Changes to a nanobody against a bacterial acylphosphatase

The target was an acylphosphatase from Alphaproteobacteria, a small enzyme that hydrolyses acyl phosphates.

Target sequence: MKARHLLISGRVQGVGYRDWLVRTAGAEGLAGWVRNRADGRVEALLAGPEPAVAAVLLACRRGPPAARVSNIEESFAEAPTEPGFHRLPTV

Starting nanobody, 125 residues: EVQLQASGGGFVQPGGSLRLSCAASGYTSSIYAIGWFRQAPGKEREFVSAIALGRLPYTYYADSVKGRFTISRDNSKNTVYLQMNSLRAEDTATYYCAPFDVSSSTLRPADYDYWGQGTQVTVSS

Backbone model:
Amino acid sequence: MKARHLLISGRVQGVGYRDWLVRTAGAEGLAGWVRNRADGRVEALLAGPEPAVAAVLLACRRGPPAARVSNIEESFAEAPTEPGFHRLPTV
Amino acid sequence: EVQLQASGGGFVQPGGSLRLSCAASGYTSSIYAIGWFRQAPGKEREFVSAIALGRLPYTYYADSVKGRFTISRDNSKNTVYLQMNSLRAEDTATYYCAPFDVSSSTLRPADYDYWGQGTQVTVSS
Repeated sequence: MKARHLLISGRVQGVGYRDWLVRTAGAEGLAGWVRNRADGRVEALLAGPEPAVAAVLLACRRGPPAARVSNIEESFAEAPTEPGFHRLPTV
Repeated sequence: EVQLQASGGGFVQPGGSLRLSCAASGYTSSIYAIGWFRQAPGKEREFVSAIALGRLPYTYYADSVKGRFTISRDNSKNTVYLQMNSLRAEDTATYYCAPFDVSSSTLRPADYDYWGQGTQVTVSS
């Protein structure tokens, strides 16, 4: 199972992004997590079958209605050790 | 191998509407999204909109078309549509559809050797 690590930039904090991603990734059956970073970005790890990861990655470019995503940096990463998709504390 | 053919272009007045179609043949499991792109003479090809082909039809739009264009799909016909409303002169371009690379940070099409002729949209009074 390949995992994707994302750093999402733009107007992405304070707009419901994390809760939206928990619902969206959960609906697609992905494992991983999402958190805010102190530098204003949203950070996420997406793990699951390629079609589902691709769908959620496309959704992340839009985000929730109030978001304005300007960039997503992505890289491959180790799969998460915990099942499910959840919020992590801000770092 | 997948082949995507765009059609439905034409002449319209500003404020008018057109619906483009992107018909797919030879779908493979490796294509997860389709994007619309456009190119005006002397300009670079630019992203317009994309739609996921999986379980739910997630969509994304360039800011310049958001609220005016709607991307959709009909899985029974292997076809993606672009409904273009409130057209403006700056929407004049050749429109293309291609597999969309969801991983690209620059909203690029997937590696795709067949772009076809596209379909011309001309918005003029």

The site lay mainly on helices, where the target's Ala54, Ala55, Leu57, Leu58 and Ala59 formed a nonpolar patch bordered by Glu28, Glu50, Arg61 and Arg62, with Arg4 and Glu74 on nearby strands. The nanobody approached it with all three binding loops, CDR1, CDR2 and CDR3. Residues are numbered sequentially along each chain, without an antibody numbering scheme.

All structures and binding effects described here were computed, and none should be taken as an experimental result. Each trial was compared with the parent, the best design up to that point.

1. Valine in place of the binder's Tyr32 (CDR1), with glutamine in place of Ser105 (CDR3), greatly reduced predicted binding. Tyr32 had hydrogen-bonded to the target's Glu50 and packed against Glu50, Pro51 and Ala54, while Ser105 had only grazed the target. The variant could not be placed reliably, so neither change could be singled out.

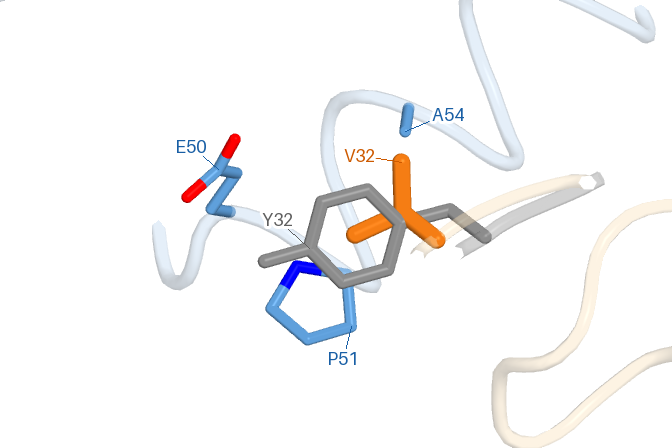
Valine in place of Tyr32 beside target Glu50, Pro51 and Ala54, with the old side chain gray, the new one orange and the target's residues blue. Here and below, any dashes link polar atoms that lie close in one sampled model; the description keeps to bonds found in a majority of the models.

2. Tryptophan in place of Val102 and phenylalanine in place of Ser103, both in the binder's CDR3, gave a far poorer predicted binder. Val102 had rested against the target's Ala54 and Leu57, and Ser103 had made little contact. No dependable arrangement of the complex emerged. A large ring may not have fitted where valine sat, though this pair could not establish that.

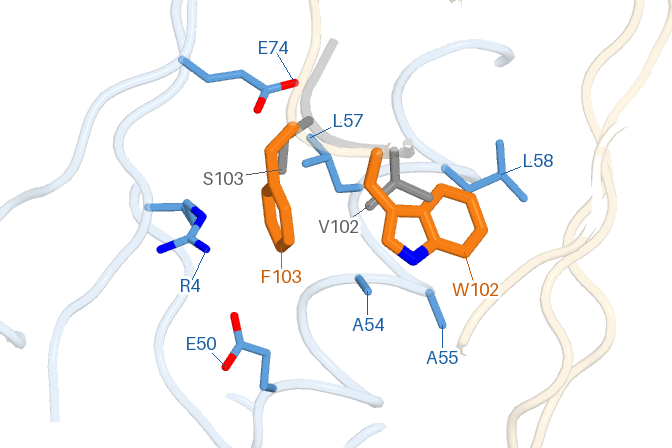
Tryptophan in place of Val102 and phenylalanine in place of Ser103, with target Arg4, Ala54, Leu57 and Glu74.

3. With methionine in place of the binder's Tyr32 and aspartate in place of Ser103, computed binding went down. Met32 packed against the target's Glu50 and Ala54 but gave up the hydrogen bond and the Pro51 contact. Asp103 formed a salt bridge with the target's Arg4 while lying close to Glu74, whose negative charge may have offset the attraction.

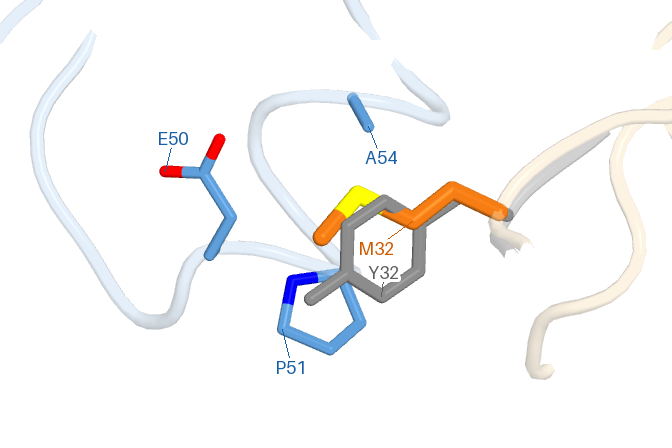
Methionine in place of Tyr32, near target Glu50, Pro51 and Ala54.

4. Serine in place of the binder's Arg55 (CDR2), together with phenylalanine in place of Val102, ranked far worse. Arg55 had formed a salt bridge with the target's Glu28 and a hydrogen bond to the backbone of Ala27, which a short, neutral serine could hardly reproduce. As with the earlier ring at 102, the binding geometry was uncertain, and either change could have been responsible.

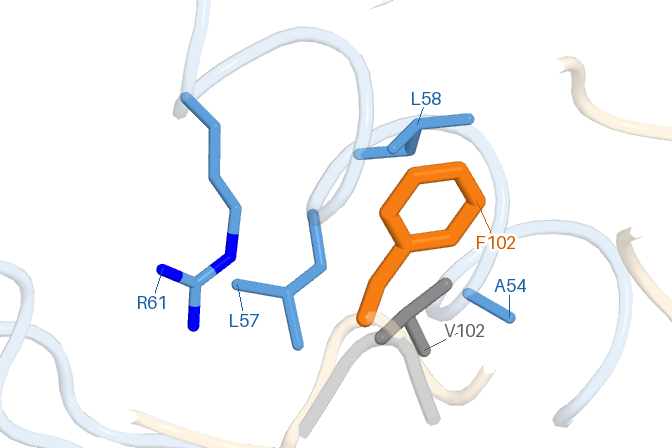
Phenylalanine in place of Val102, laid onto the parent's pose beside target Ala54, Leu57, Leu58 and Arg61.

5. Tyrosine in place of Ser103 and glutamine in place of Arg108, both in the binder's CDR3, improved predicted binding. Where serine had scarcely reached the target, Tyr103 packed against Arg4, Leu57 and Glu74 and hydrogen-bonded to Glu50. An uncharged ring can lie along the hydrocarbon portions of both acidic and basic side chains. Neither residue at 108 made lasting contact, so tyrosine was the likelier contributor, although it was not tested alone. Both changes were carried forward.

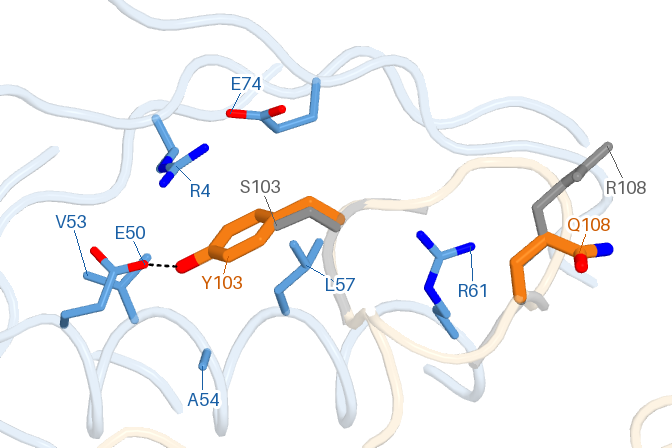
Tyrosine in place of Ser103 and glutamine in place of Arg108, with target Arg4, Glu50, Leu57 and Glu74.

6. Glycine in place of Arg55 and proline in place of Tyr58, both in the binder's CDR2, were predicted to be very harmful together. Tyr58 had covered the target's Thr24, Glu28, Ala55 and Ala59 and hydrogen-bonded to Glu28. The variant had no trustworthy placement. It lacked both side chains that had bonded to Glu28, and the new residues may also have distorted the loop.

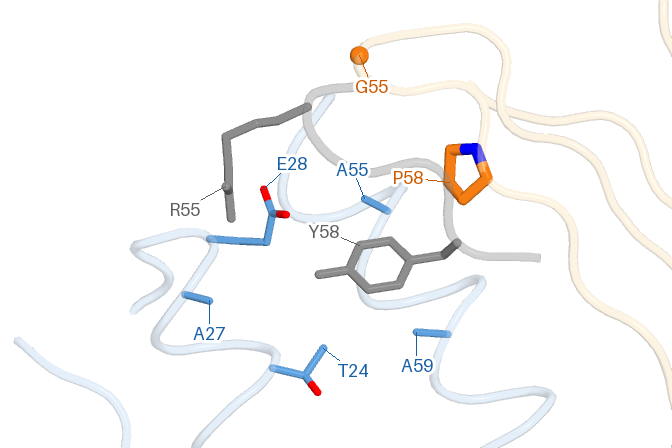
Glycine in place of Arg55 and proline in place of Tyr58, near target Thr24, Ala27, Glu28, Ala55 and Ala59.

7. Tryptophan in place of both Tyr58 and Tyr103 of the binder left predicted binding about unchanged. Trp58 retained packing on the target's Thr24, Ala55 and Ala59 and a hydrogen bond to Glu28. Trp103 packed against Arg4, Glu50, Val53, Ala54 and Leu57 but did not hydrogen-bond to Glu50. Elsewhere in the binder, Tyr32 bonded to Glu50, Ala50 packed against target Leu58, and Arg55 lost its salt bridge. Larger rings appeared tolerable, but the parent stayed.

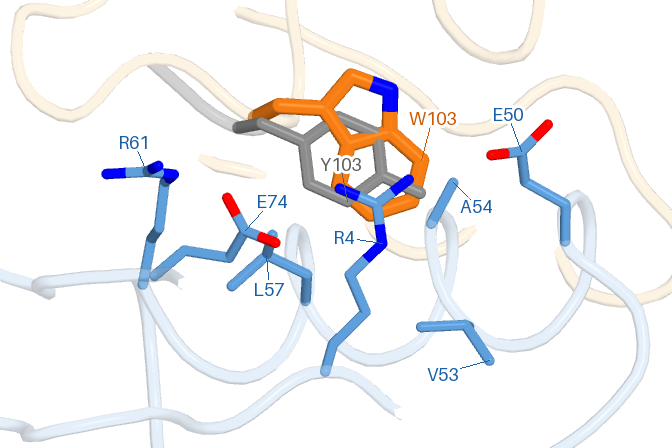
Tryptophan in place of Tyr103, among target Arg4, Glu50, Val53, Ala54 and Leu57.

8. Glycine in place of Asp111, in the binder's CDR3, made a better predicted binder. Neither residue touched the target consistently, so the contacts did not explain the result. Removing a negative charge or freeing the loop backbone might have helped. This variant became the parent.

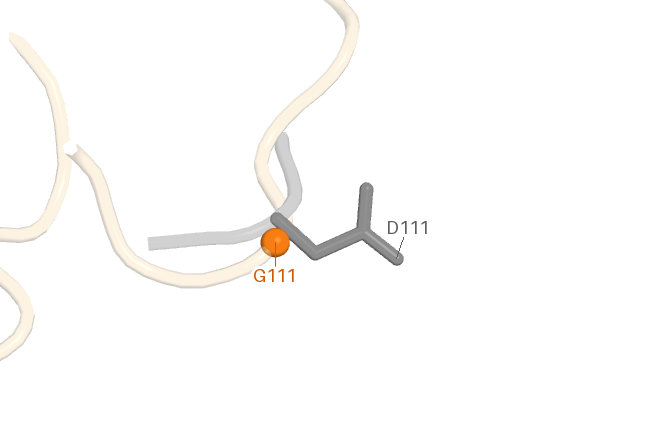
Glycine in place of Asp111, with no target residue close enough to be drawn.

9. Phenylalanine in place of the binder's Tyr32 was predicted to be harmless, with no real gain. In this parent Tyr32 packed against the target's Glu50, Pro51 and Ala54 without a hydrogen bond, and phenylalanine did the same. The hydroxyl seemed dispensable, and the parent was retained.

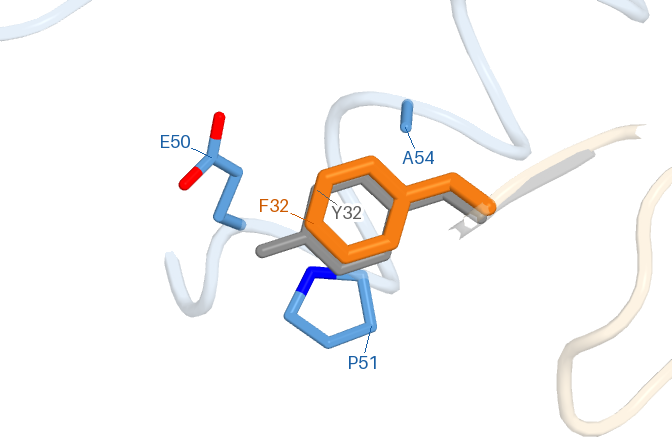
Phenylalanine in place of Tyr32, beside target Glu50, Pro51 and Ala54.

10. Computed binding fell sharply with isoleucine in place of the binder's Tyr58 and threonine in place of Ser104. Ile58 still packed against the target's Ala55 and Ala59 but lost Thr24 and Glu28, including the hydrogen bond. Thr104 preserved the backbone hydrogen bond to target Arg61, which pointed to position 58 as the likelier cause. New packing by the binder's Leu56 on Glu28 and Tyr60 on Leu58 did not compensate.

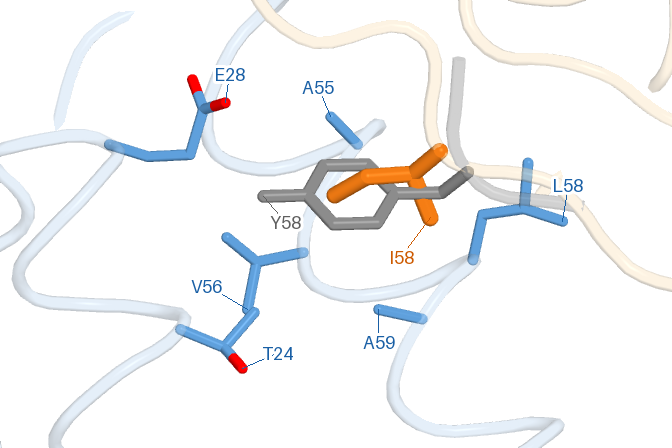
Isoleucine in place of Tyr58, near target Thr24, Glu28, Ala55 and Ala59.

11. Phenylalanine in place of the binder's Leu56 (CDR2), with isoleucine in place of Tyr103, ranked worse. Phe56 gained packing against the target's Ala27 and Glu28, but neighbouring Arg55 lost its salt bridge. Ile103 only brushed Arg4, Leu57 and Glu74 and could not bond to Glu50. Either loss may have outweighed the added packing.

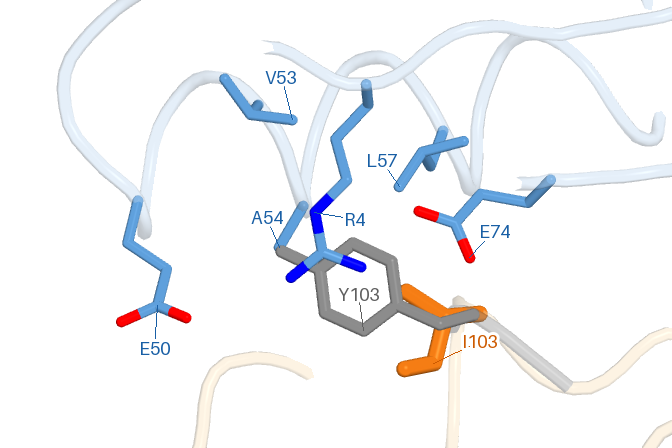
Isoleucine in place of Tyr103, near target Arg4, Glu50, Leu57 and Glu74.

12. Valine in place of Ala33, in the binder's CDR1, raised computed binding. Alanine had hardly met the target's Leu58, whereas valine packed against both Ala54 and Leu58, probably filling a small gap over the nonpolar patch. The binder's framework Tyr60 also settled against Leu58. The gain came even though Tyr103 lost its hydrogen bond to target Glu50, and Val33 was carried forward.

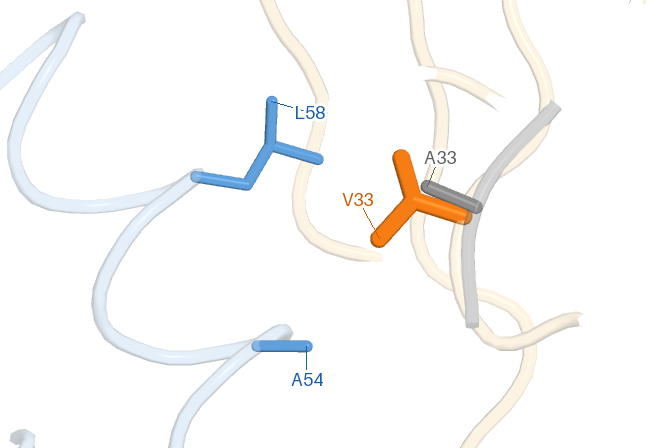
Valine in place of Ala33, beside target Ala54 and Leu58.

13. Threonine in place of Ala50 and phenylalanine in place of Tyr58, both in the binder's CDR2, greatly reduced predicted binding. Phe58 kept tyrosine's packing but could not hydrogen-bond to the target's Glu28. Thr50 packed on target Leu58 as alanine had, while the binder's Val33 and Tyr60 lost their contact with it. The missing hydroxyl, crowding around Leu58, or both could have been at fault.

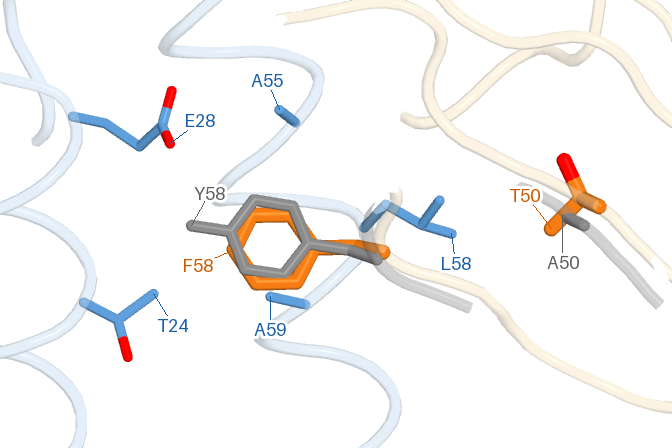
Threonine in place of Ala50 and phenylalanine in place of Tyr58, with target Thr24, Glu28, Ala55, Leu58 and Ala59.

14. Isoleucine in place of the binder's Tyr58, this time alone, ranked far worse. It packed against the target's Ala55, Leu58 and Ala59 but no longer reached Thr24 or Glu28. Although the binder's Leu56 picked up Glu28, Arg55 lost its salt bridge, Val33 left Leu58 and Leu107 left Arg61. Tyrosine therefore seemed to help seat the whole interface, which a shorter, purely nonpolar side chain could not do.

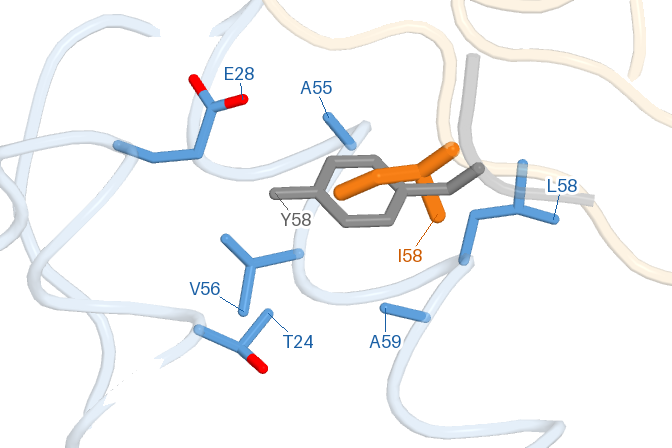
Isoleucine in place of Tyr58, with target Thr24, Glu28, Ala55, Leu58 and Ala59.

15. With serine in place of the binder's Tyr32, predicted binding was essentially unchanged. Serine traded the ring's packing on the target's Glu50, Pro51 and Ala54 for a hydrogen bond to Glu50, and the binder's Tyr103 regained its own bond to that glutamate. Polar contacts apparently made up for the lost packing. The parent stayed.

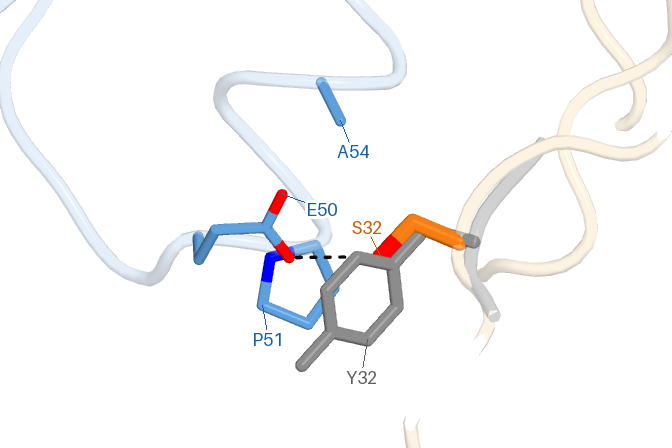
Serine in place of Tyr32, near target Glu50, Pro51 and Ala54.

16. Isoleucine in place of the binder's Tyr32 and phenylalanine in place of Arg55 produced a much poorer predicted binder. Ile32 packed against the target's Pro51 and Ala54 but not Glu50. Phe55 only skimmed Glu28, with neither the salt bridge nor the hydrogen bond to the Ala27 backbone. Since position 32 had accepted quite different residues, losing arginine was a plausible cause, though not an isolated one.

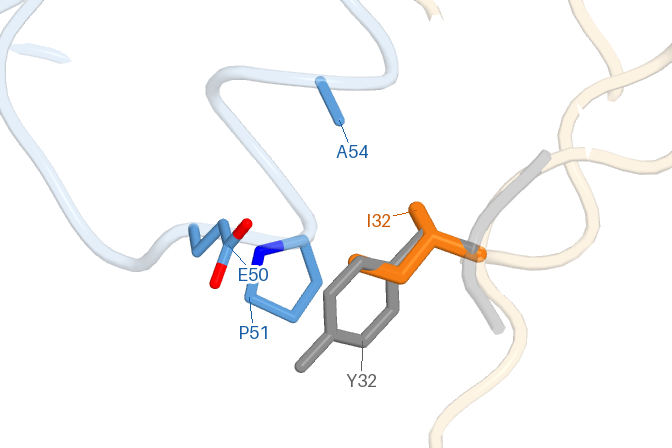
Isoleucine in place of Tyr32, beside target Glu50, Pro51 and Ala54.

17. Lysine in place of the binder's Tyr58, with glycine in place of Ser104, sent computed binding far down. The complex could not be modelled with confidence. Lysine lacked the ring that had spanned the target's Thr24, Glu28, Ala55 and Ala59, and glycine may have loosened the stretch of backbone that had bonded to Arg61.

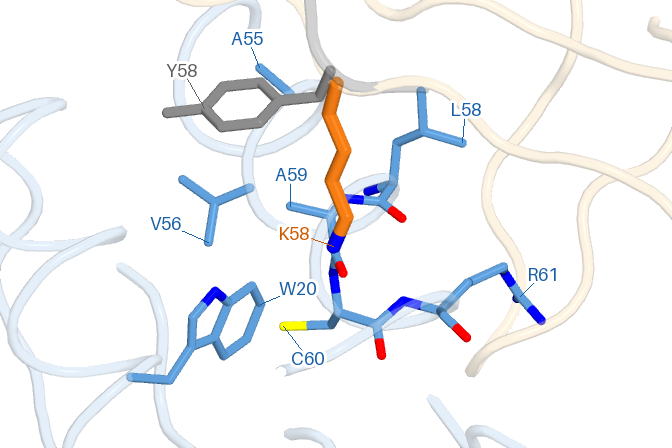
Lysine in place of Tyr58, laid onto the parent's pose near target Trp20, Ala55, Leu58 and Ala59.

18. Tyrosine in place of Ile51, in the binder's CDR2, was predicted to be harmful. Both residues made only marginal contact with the target's Leu58, and the binder gained packing from Leu56 on Glu28 and Val102 on Leu58. These contacts did not account for the decline. The larger ring may have disturbed the nanobody's own packing.

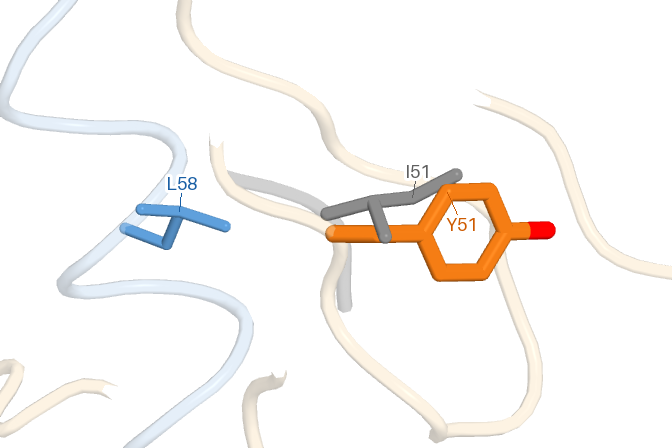
Tyrosine in place of Ile51, near target Leu58.

19. Arginine in place of the binder's Tyr58 and phenylalanine in place of Tyr103 ranked far worse. Arg58 formed a salt bridge with the target's Glu28 and packed against Ala55 and Ala59, but it lost Thr24, and the binder's Arg55 lost its own bridge. Phe103 kept tyrosine's packing and added target Ala54. The decline thus probably arose at 58, where the new salt bridge merely replaced an existing one and the ring was gone.

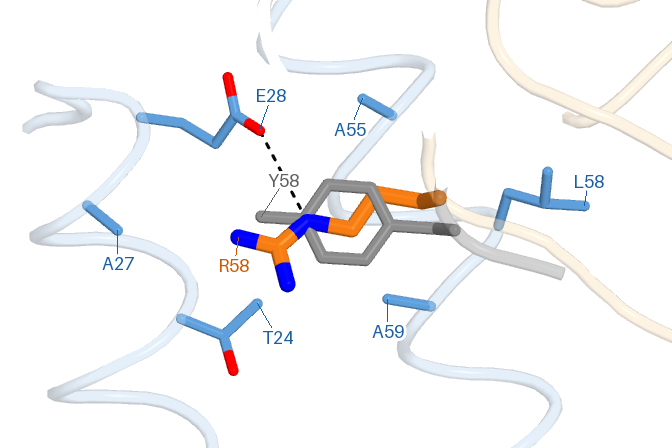
Arginine in place of Tyr58, with target Thr24, Glu28, Ala55 and Ala59.

The best design was the one from trial 12. It carried valine in place of Ala33, tyrosine in place of Ser103, glutamine in place of Arg108 and glycine in place of Asp111. It was a far better predicted binder than the start, with a confidently modelled interface.

Final sequence: EVQLQASGGGFVQPGGSLRLSCAASGYTSSIYVIGWFRQAPGKEREFVSAIALGRLPYTYYADSVKGRFTISRDNSKNTVYLQMNSLRAEDTATYYCAPFDVYSSTLQPAGYDYWGQGTQVTVSS

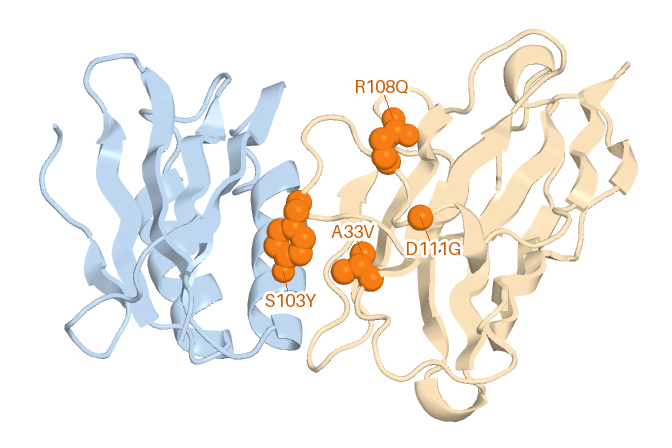
The final complex, with the target pale blue, the binder pale orange and the side chains that differ from the start as orange spheres.

Against this target, the predictions favored close nonpolar packing on the helical patch, with polar contacts at its edges. The binder's Val33, Ala50, Ala52, Tyr60, Phe100 and Val102 together covered target Ala54, Ala55, Leu57 and Leu58. At binder position 58, the preference was for an aromatic side chain able to donate a hydrogen bond to target Glu28, meaning tyrosine or possibly tryptophan. Arg55 bonded to the same edge, and every variant without it ranked far worse, though each carried a second change. At 103, an uncharged ring suited the surface around target Arg4 and Leu57. The CDR3 backbone at 102 and 104 hydrogen-bonded to target Arg61, against which Tyr60 and Leu107 also packed. Position 32 accepted tyrosine, phenylalanine or serine, and glycine was favored over aspartate at 111 despite making no steady contact.

The predictions argued against aliphatic or charged residues at binder position 58 and tyrosine at 51. With less certainty, because the changes came in pairs, they also disfavored large rings at 102, aspartate or isoleucine at 103, threonine at 50, and valine, isoleucine or methionine at 32.